The target is a family 2 glycosyl transferase: MPQDPLGTRRPRVPLTFIIPAYNEEAIVAANVDRLRCYLKDREITTYEMLLVSNGSTDRTVEIARASAAGRVDLTVIELPRRGVGRAFKAGMARAHYDRVVCLDLDLTIDLDFITAAAEGLDTADIVIGSKQTGGQQRSWIRRLASAAFIVCTRRLLHLTFTDYSIGAKAFRTASIRPYLPHLADQSAYILQLIAWGHRDGVAIAEIPVWCDDRRKSRFNLIHEGFYRFGSLFVLWLQERLCWRRGIDGR

The starting design is a 91-residue minibinder: MSKEERKGLIFFQFLADANEELVDLGYATPMDFFRMKELGAELGKAKSADEAVEIYKAFLREKGVKDEKLLEYMAEDLREFYERVERRENR

Here is the predicted structure of the unmutated complex.
């Protein structure tokens, strides 16, 4: 009989969490505490949370700092401008541990992504969350746009992944460090990491995750389409013309 | 494709990323996609970082950006990016 896999004790590796936040004063205190409770319940005791406010104008930073007071597990990084890629790069510059987990502050995903992703980083350098049953929370037009984008990534970049926009991702810092100076300041940074990593033979795994992403939609569908497909087109040209050879000489 | 055309497409990528921020702040519209391509071509032809920054600031002011801090942040982004592109293209 195998040992109980969930009861088998193994050393937990340290984790850095990068959590972008923009104008989330209503939820920041509660969701920091919710994440702390989850980590305690899973016996994840060596970690740091890097909450990166990317241009907040409300009390997000004030409340986050109050949540950090008297604790060593939360560092608040305040950036003057919006940009999830900008937040990611700022968090990576401050990260102390090699295993990094990115989460949206709204915690609309199943937090068991954390443990699954940490395990996935034993054999992969990038772990991507893939939305399960996302249709319950998105319009049919957005689903069509997402499907079209995925087909384009398959045809143009030869990628086999099914989700490029979910906030739940994890990384080995050493494996992605050469890409960091070149990443976009906005959401295209993850497509860049996946495309460049795939080209360079970086191990990429995709794991399923339940997600309710209603709260993050403040974008114009036409504009998001132009941005995402434009970013895809530029990456495709880079691969065909090899004009990005200055990143690592490959 | 020519070096200028290649640079123009590289700047288009930069501008697509910057436009995401402009849309969030209410300065951009869907039709700006075509302007970003044209602006990228103009930046690709610039002879210096200073010229590129002036072209870009003029565009930002045309879009209604009046916040001097934001203008300087975005100008610094372009200058840094332009210099990175120049180093790569001159190797």
């Amino acid at each position: 009989m195998p040992q109980d896999p969930l009861g088998t004790r193994r050393p937990r590796v340290p984790l850095t969490f990068i959590i972008p936040a923009y104008n989330e004063e209503a939820i920041v205190a509660a969701n920091v505490d919710r994440l702390r409770c989850y980590l305690k319940d899973r016996e994840i005791t060596t970690y740091e949370m890097l909450l990166v406010s990317n241009g907040s104008t409300d009390r997000t930073v004030e409340i986050a700092r109050a949540s950090a007071a008297g604790r060593v597990d939360l560092t608040v990084i305040e950036l003057p401008r919006r940009g999830v890629g900008r937040a990611f790069k700022a968090g990576m510059a401050r990260a102390h541990y090699d295993r990094v987990v990115c989460l949206d502050l709204d915690l609309t995903i199943d937090l068991d992504f954390i443990t699954a992703a940490a395990e996935g980083l034993d054999t992969a350098d990038i772990v991507i969350g893939s939305k399960q049953t996302g249709g319950q929370q998105r319009s049919w037009i957005r689903r069509l746009a997402s499907a079209a984008f995925i087909v384009c990534t398959r045809r143009l970049l030869h990628l086999t992944f099914t989700d490029y926009s979910i906030g739940a991702k994890a990384f080995r810092t050493a494996s992605i460090r050469p890409y960091l100076p070149h990443l976009a300041d906005q959401s295209a940074y993850i497509l860049q990491l996946i495309a460049w990593g795939h080209r360079d033979g970086v191990a990429i795994a995709e794991i399923p995750v339940w997600c309710d992403d209603r709260r993050k939609s403040r974008f114009n569908l036409i504009h998001e389409g132009f941005y995402r497909f434009g970013s895809l087109f530029v990456l495709w040209l880079q691969e065909r013309l090899c004009w990005r050879r200055g990143i690592d000489g490959r | 494709m020519s070096k200028e055309e290649r640079k123009g497409l590289i700047f288009f990528q930069f501008l697509a990323d910057a436009n995401e921020e402009l849309v969030d702040l209410g300065y951009a519209t869907p039709m700006d996609f075509f302007r970003m391509k044209e602006l990228g071509a103009e930046l690709g032809k610039a002879k210096s970082a200073d010229e590129a920054v002036e072209i870009y600031k003029a565009f930002l002011r045309e879009k209604g950006v009046k916040d001097e801090k934001l203008l300087e942040y975005m100008a610094e982004d372009l200058r840094e990016f332009y210099e990175r592109v120049e180093r790569r293209e001159n190797r």

The site combines helices and loops. It offers a basic patch (target Arg81, Arg82 and Arg86), a polar stretch around target Asp185 and Gln186, and a largely hydrophobic surface including target Phe226, Tyr227, Val234, Leu237, Leu241 and Trp243. The binder meets it mainly with helix 1, supported by helices 2 and 4. All structures here are computed rather than measured, so read every effect on binding as a prediction. Each variant is compared with the working design, the best one so far.

If the starting design acquires Leu9Phe + Glu21Met, which way does binding move?

Prediction: Downward, most likely. Both replacements lie in helix 1. Binder Glu21 forms salt bridges with target Arg81 and Arg86, whereas uncharged methionine only grazes that region. Phe9 keeps the contact with target Leu237 but trades Trp243 for Leu241, and the binder shifts. Lost charge pairing is a plausible cause, though the two replacements cannot be separated.

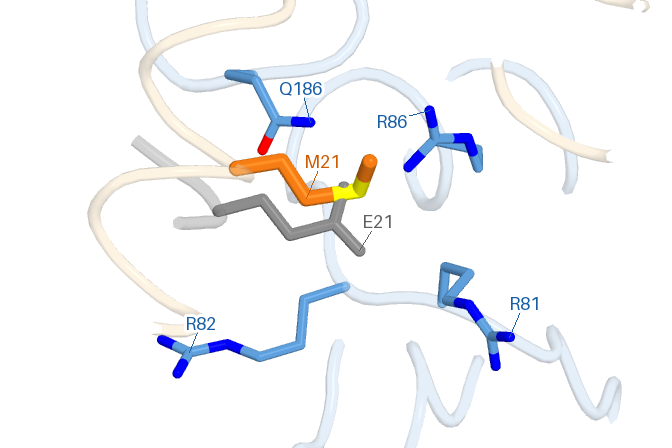
Glu21Met beside target Arg81, Arg82, Arg86 and Gln186, with the old side chain gray, the new one orange and target residues blue. Throughout, dashed lines are the polar contacts of just the one model drawn; a bond that most other predictions lack is treated as absent in the text.

Is Glu21Ser + Phe33Leu likely to harm binding?

Prediction: Yes, likely very harmful. The variant cannot be placed reliably on the target, so its contacts are unknown. Serine lacks the charge that pairs binder Glu21 with target Arg81 and Arg86, and leucine removes the helix 2 ring that rests against target Phe226. Either loss could matter.

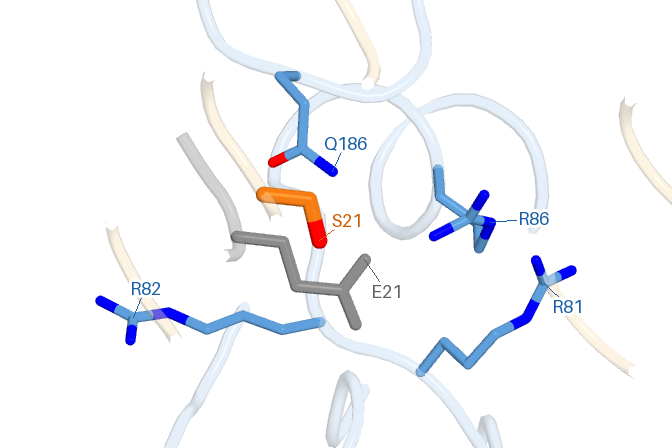
Glu21Ser with target Arg81, Arg82, Arg86 and Gln186.

Is the effect of Lys63Arg + Tyr73Asn on predicted affinity enhancing, neutral or detrimental?

Prediction: Neutral. Binder position 63, in helix 3, has no lasting contact with either side chain. In helix 4, Tyr73 lies against target Pro80 and Arg81, while asparagine merely brushes Arg81. The ring appears dispensable, although new contacts elsewhere may compensate. Neither replacement is kept.

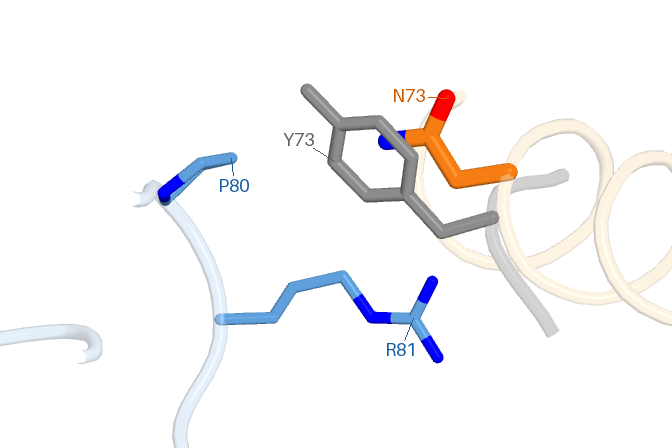
Tyr73Asn with target Pro80 and Arg81.

Suppose the working design takes on Gln13Thr + Asp17Arg: where does binding go?

Prediction: Upward, most likely. In helix 1, Thr13 preserves glutamine's contact with target Val234 and its hydrogen bond to Gln238, and adds packing against Leu237 and Gln238. Its methyl and hydroxyl groups seem suited to this mixed surface. Arg17 leaves the target's Ala184 to Gln186 loop, where aspartate made backbone hydrogen bonds close to a like charge, for Val234 and Gln238. The binder shifts, bringing its Phe12 against target Phe233. Neither replacement can take sole credit, and both are carried forward.

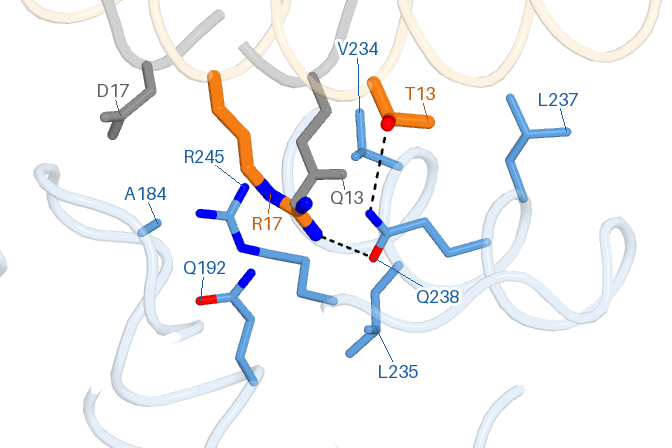
Gln13Thr + Asp17Arg with target residues including Ala184, Val234, Leu237 and Gln238.

Should we expect Val23Phe to hurt binding?

Prediction: Yes, severely. Binder Val23, in helix 1, sits against target Tyr227. Phenylalanine reaches target His223 as well, but the binder moves, its Pro30 loses contact with that histidine, and its Asp77 loses the salt bridge to target Arg86. The ring is probably too bulky to fit without disturbing the rest of the interface.

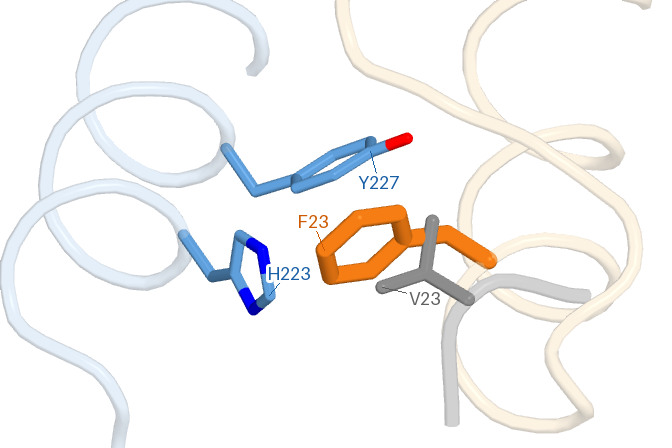
Val23Phe with target His223 and Tyr227.

How would you classify Glu20Gln + Glu89Met for modelled affinity: enhancing, neutral or detrimental?

Prediction: Strongly detrimental. Binder Glu20, in helix 1, hydrogen-bonds to both the backbone and side chain of target Ser187. Glutamine still lies against target Gln186 and Tyr227 but makes neither bond, which suggests that this spot favors a carboxylate with its two accepting oxygens. Met89, in helix 4, also gives up a contact with target Trp243, so the cause may be shared.

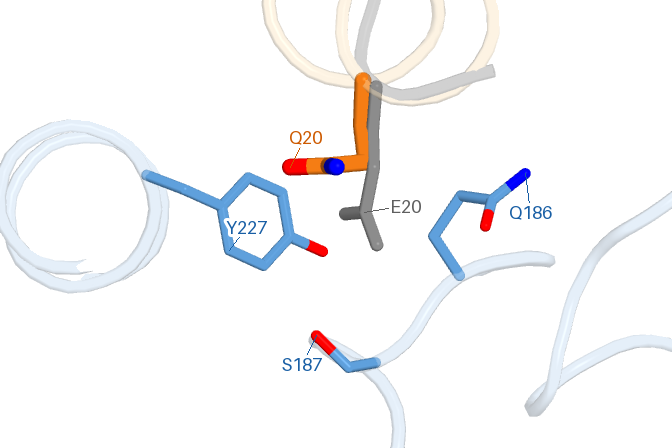
Glu20Gln with target Gln186, Ser187 and Tyr227.

With Ile10Met + Glu21Lys in the working design, which direction would binding take?

Prediction: Sharply downward, most likely. No dependable bound arrangement emerges. Lysine puts a positive charge where binder Glu21 paired with target Arg81 and Arg86, so repulsion is a reasonable guess. Methionine may also disturb the fit that Ile10, in helix 1, has against target Trp243.

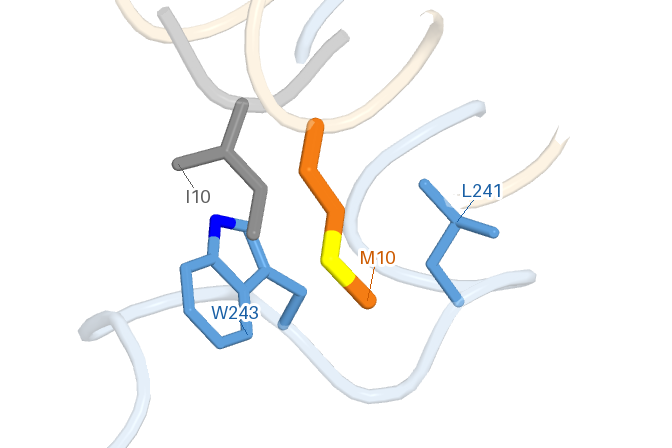
Ile10Met with target Leu241 and Trp243.

Is Leu9Arg + Ala18Val likely to weaken binding?

Prediction: Yes, by a wide margin. The binder's position becomes uncertain, leaving only the old helix 1 contacts to reason from. Arginine brings charge to where Leu9 meets hydrophobic target Leu241. Valine adds a branched side chain, less comfortable in a helix, where Ala18 skims target Gln186.

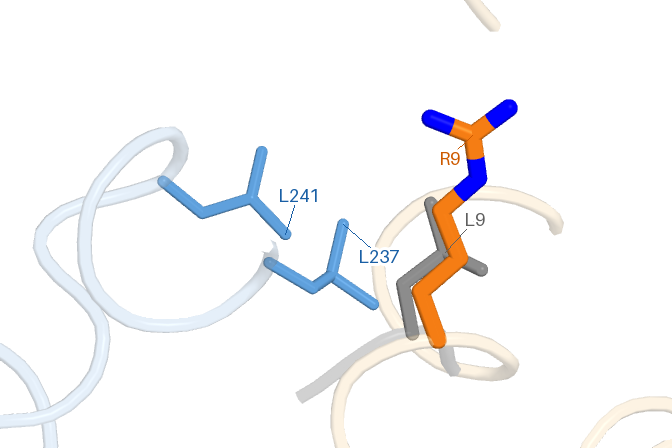
Leu9Arg with target Leu237 and Leu241.

Does Ile10Leu + Glu21Gln count as enhancing, neutral or detrimental for predicted affinity?

Prediction: Highly detrimental. Both replacements are chemically modest, yet the modelled complex is too uncertain to read. Glutamine keeps the size of binder Glu21 without the charge that attracts target Arg81 and Arg86, while leucine changes the branching beside target Trp243. Repeated losses point toward a need for Glu21, though each involves a second replacement.

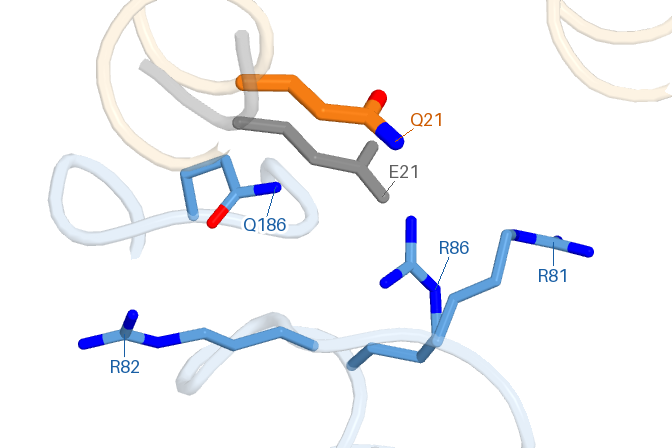
Glu21Gln with target Arg81, Arg82, Arg86 and Gln186.

If the working design acquires Ile10Phe + Glu20His, how does binding respond?

Prediction: It most likely falls steeply. Again the binder has no trustworthy placement. Histidine may be unable to reproduce the hydrogen bonds from binder Glu20 to target Ser187, and phenylalanine may crowd target Trp243 where isoleucine fitted.

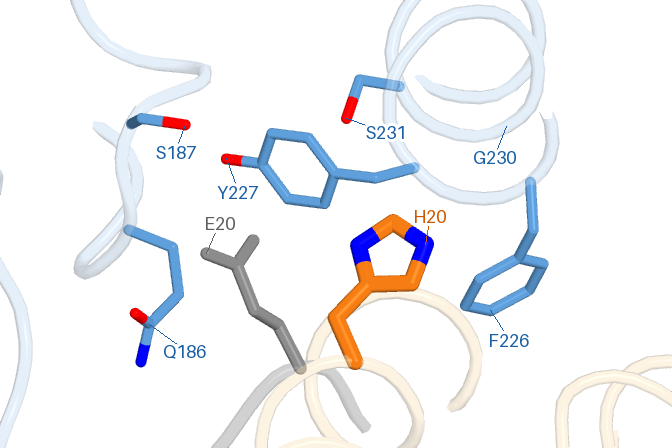
Glu20His with target residues including Gln186, Ser187 and Tyr227.

Is Tyr73Ala + Arg84Glu likely to be harmful to binding?

Prediction: No, likely beneficial. Both lie in helix 4. Ala73 lets go of target Pro80 but stays against Arg81, Glu84 touches target Trp243 just as arginine did, and binder Leu9 regains target Leu237. These small changes do not readily explain the gain. One possibility is that an acid suits the neighborhood of target Arg245 better than another arginine does. Both replacements join the working design.

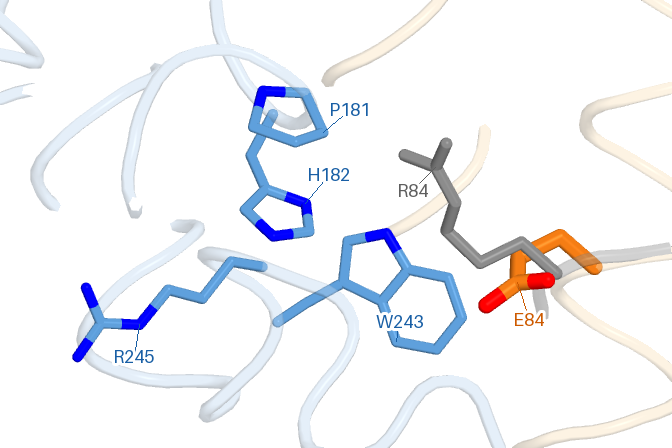
Arg84Glu with target Pro181, His182, Trp243 and Arg245.

Which describes the computed effect of Met31Val + Asp77Gln on affinity: enhancing, neutral or detrimental?

Prediction: Detrimental. Binder Asp77, in helix 4, forms salt bridges with target Arg81 and Arg86 despite lying near the acidic Asp185. Glutamine instead hydrogen-bonds to target Arg81 and Asp185, perhaps a poor exchange for charge pairing. Meanwhile the shorter Val31, in helix 2, loses methionine's contact with target Phe226, which may add to the cost.

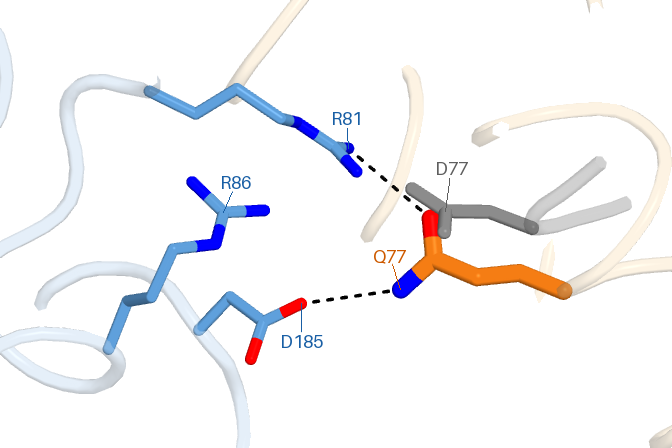
Asp77Gln with target Arg81, Arg86 and Asp185.

Imagine adding Leu9Phe + Glu20Leu to the working design: which way would binding move?

Prediction: A long way down, most likely. Phe9 touches target Leu237 and Leu241, as leucine did. Leu20 retains the packing against target Gln186 and Tyr227, but its side chain cannot hydrogen-bond to Ser187. That loss is the likelier explanation and agrees with the glutamine and histidine variants, although Phe9 may contribute.

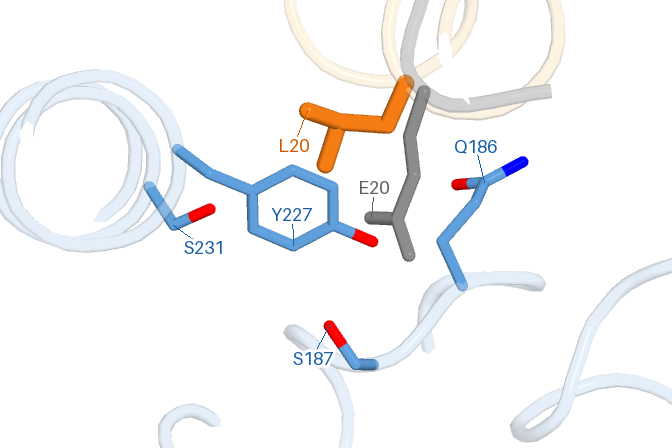
Glu20Leu with target Gln186, Ser187, Tyr227 and Ser231.

Would you expect Arg87Asp to harm binding?

Prediction: No, likely neutral. Neither side chain at this helix 4 position engages the target consistently in this design, which may be why reversing the charge matters so little. The working design keeps Arg87.

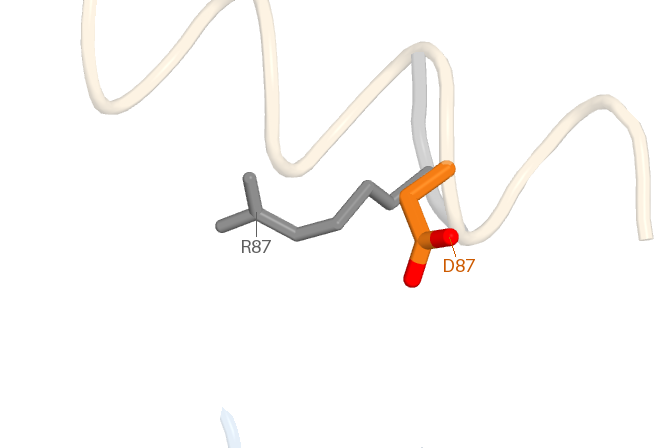
Arg87Asp, with no target residue near enough to be drawn.

For predicted affinity, is Arg17Asp enhancing, neutral or detrimental?

Prediction: Enhancing. Binder position 17 gives up target Val234 and Gln238 and returns to the loop, nestling against target Ala184 and Gln186 and hydrogen-bonding to the backbone of Asp185 and Gln186. These bonds appear to outweigh the nearby like charge. In helix 4, Glu84 gains hydrogen bonds to the backbone of target Gly246 and Ile247, and binder Arg87 now pairs with target Asp248.

The restored aspartate is kept. This suggests that Thr13 drove the earlier joint gain, although the design has changed in between.

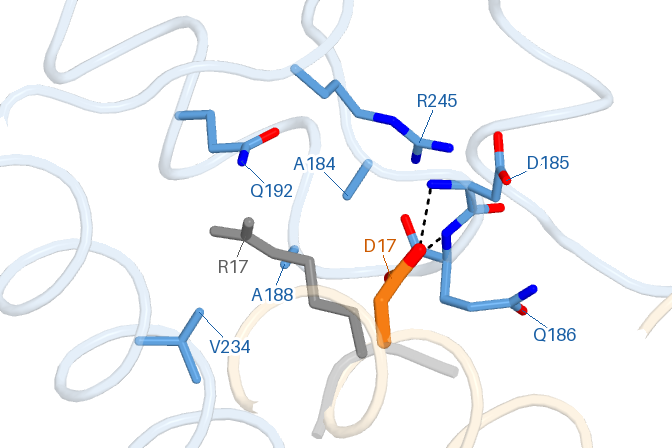
Arg17Asp with target residues including Ala184, Asp185, Gln186 and Val234.

If Phe12Leu + Thr13Phe enters the working design, where does binding head?

Prediction: Downward, most likely. Binder Phe12, in helix 1, rests on target Phe233 and Leu237, whereas leucine makes only glancing contact with Val234 and Leu237. Phe13 keeps threonine's partners and adds target Trp243, but other contacts disappear, including the salt bridge from binder Asp77 to target Arg86. Moving the bulk one position along seems to spoil the fit.

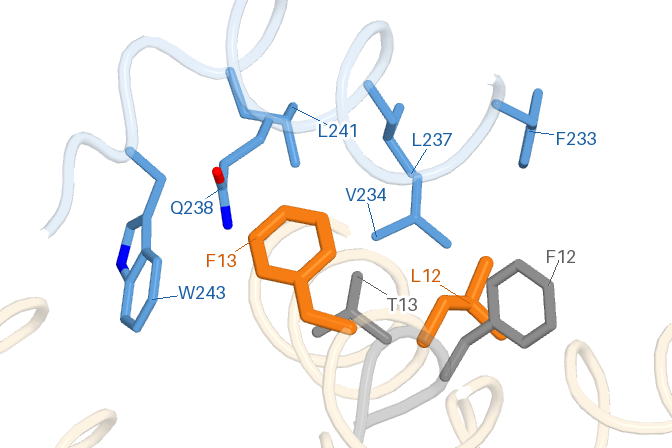
Phe12Leu + Thr13Phe with target Phe233, Val234, Leu237, Gln238, Leu241 and Trp243.

Is Met1Leu + Phe81Glu likely to impair binding?

Prediction: No, likely neutral. Either residue at the binder's N-terminus only brushes target Leu241. In helix 4, binder Phe81 leans on target Trp243, and glutamate hydrogen-bonds to it instead. Binder Asp17 gains a salt bridge with target Arg245, while binder Glu84 loses its bonds to the target backbone. The changes may simply cancel, and neither replacement is kept.

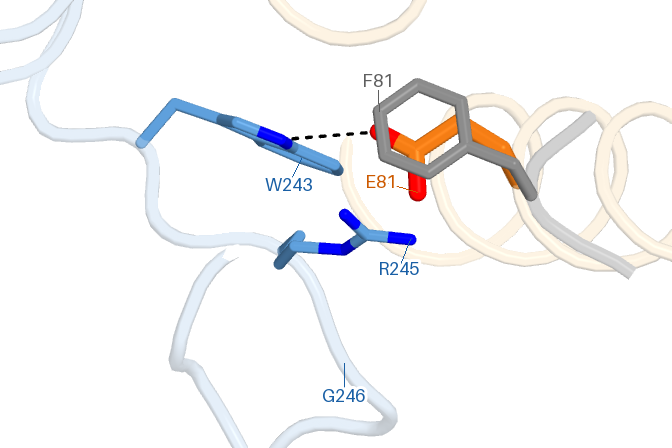
Phe81Glu with target Trp243, Arg245 and Gly246.

The best design overall carries Gln13Thr + Tyr73Ala + Arg84Glu and is predicted to bind much better than the start: MSKEERKGLIFFTFLADANEELVDLGYATPMDFFRMKELGAELGKAKSADEAVEIYKAFLREKGVKDEKLLEAMAEDLREFYEEVERRENR

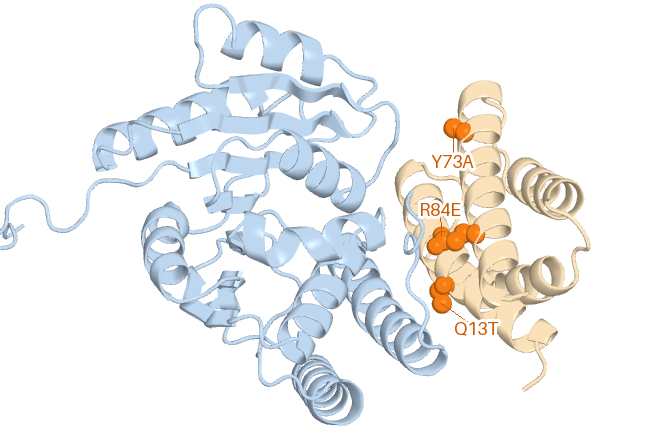
The whole final complex, with the target pale blue, the binder pale orange and side chains that differ from the start as orange spheres.

What, then, does this target want from a binder? The predictions favor precisely placed acids: binder Glu21 and Asp77 facing target Arg81 and Arg86, binder Glu20 bonding to target Ser187, and binder Asp17 meeting the backbone of target Asp185 and Gln186. Only Asp17 is tested alone, so the case for the others rests on paired replacements.

Along the hydrophobic surface, they favor side chains of matching size: aliphatic Leu9 and Ile10 against target Leu237, Leu241 and Trp243, aromatic Phe12 on target Phe233, compact Thr13 by target Val234, and small Val23 on target Tyr227. In helix 2, Met31 and Phe33 seem worth retaining. In helix 4, a small residue at binder position 73 together with an acid at 84 is preferred, while binder positions 1, 63, 81 and 87 tolerate the replacements tried.

The predictions argue against neutralizing or reversing the central acids, placing charge at binder position 9, and putting large rings at 13 or 23, where an added local contact comes with losses elsewhere in the interface.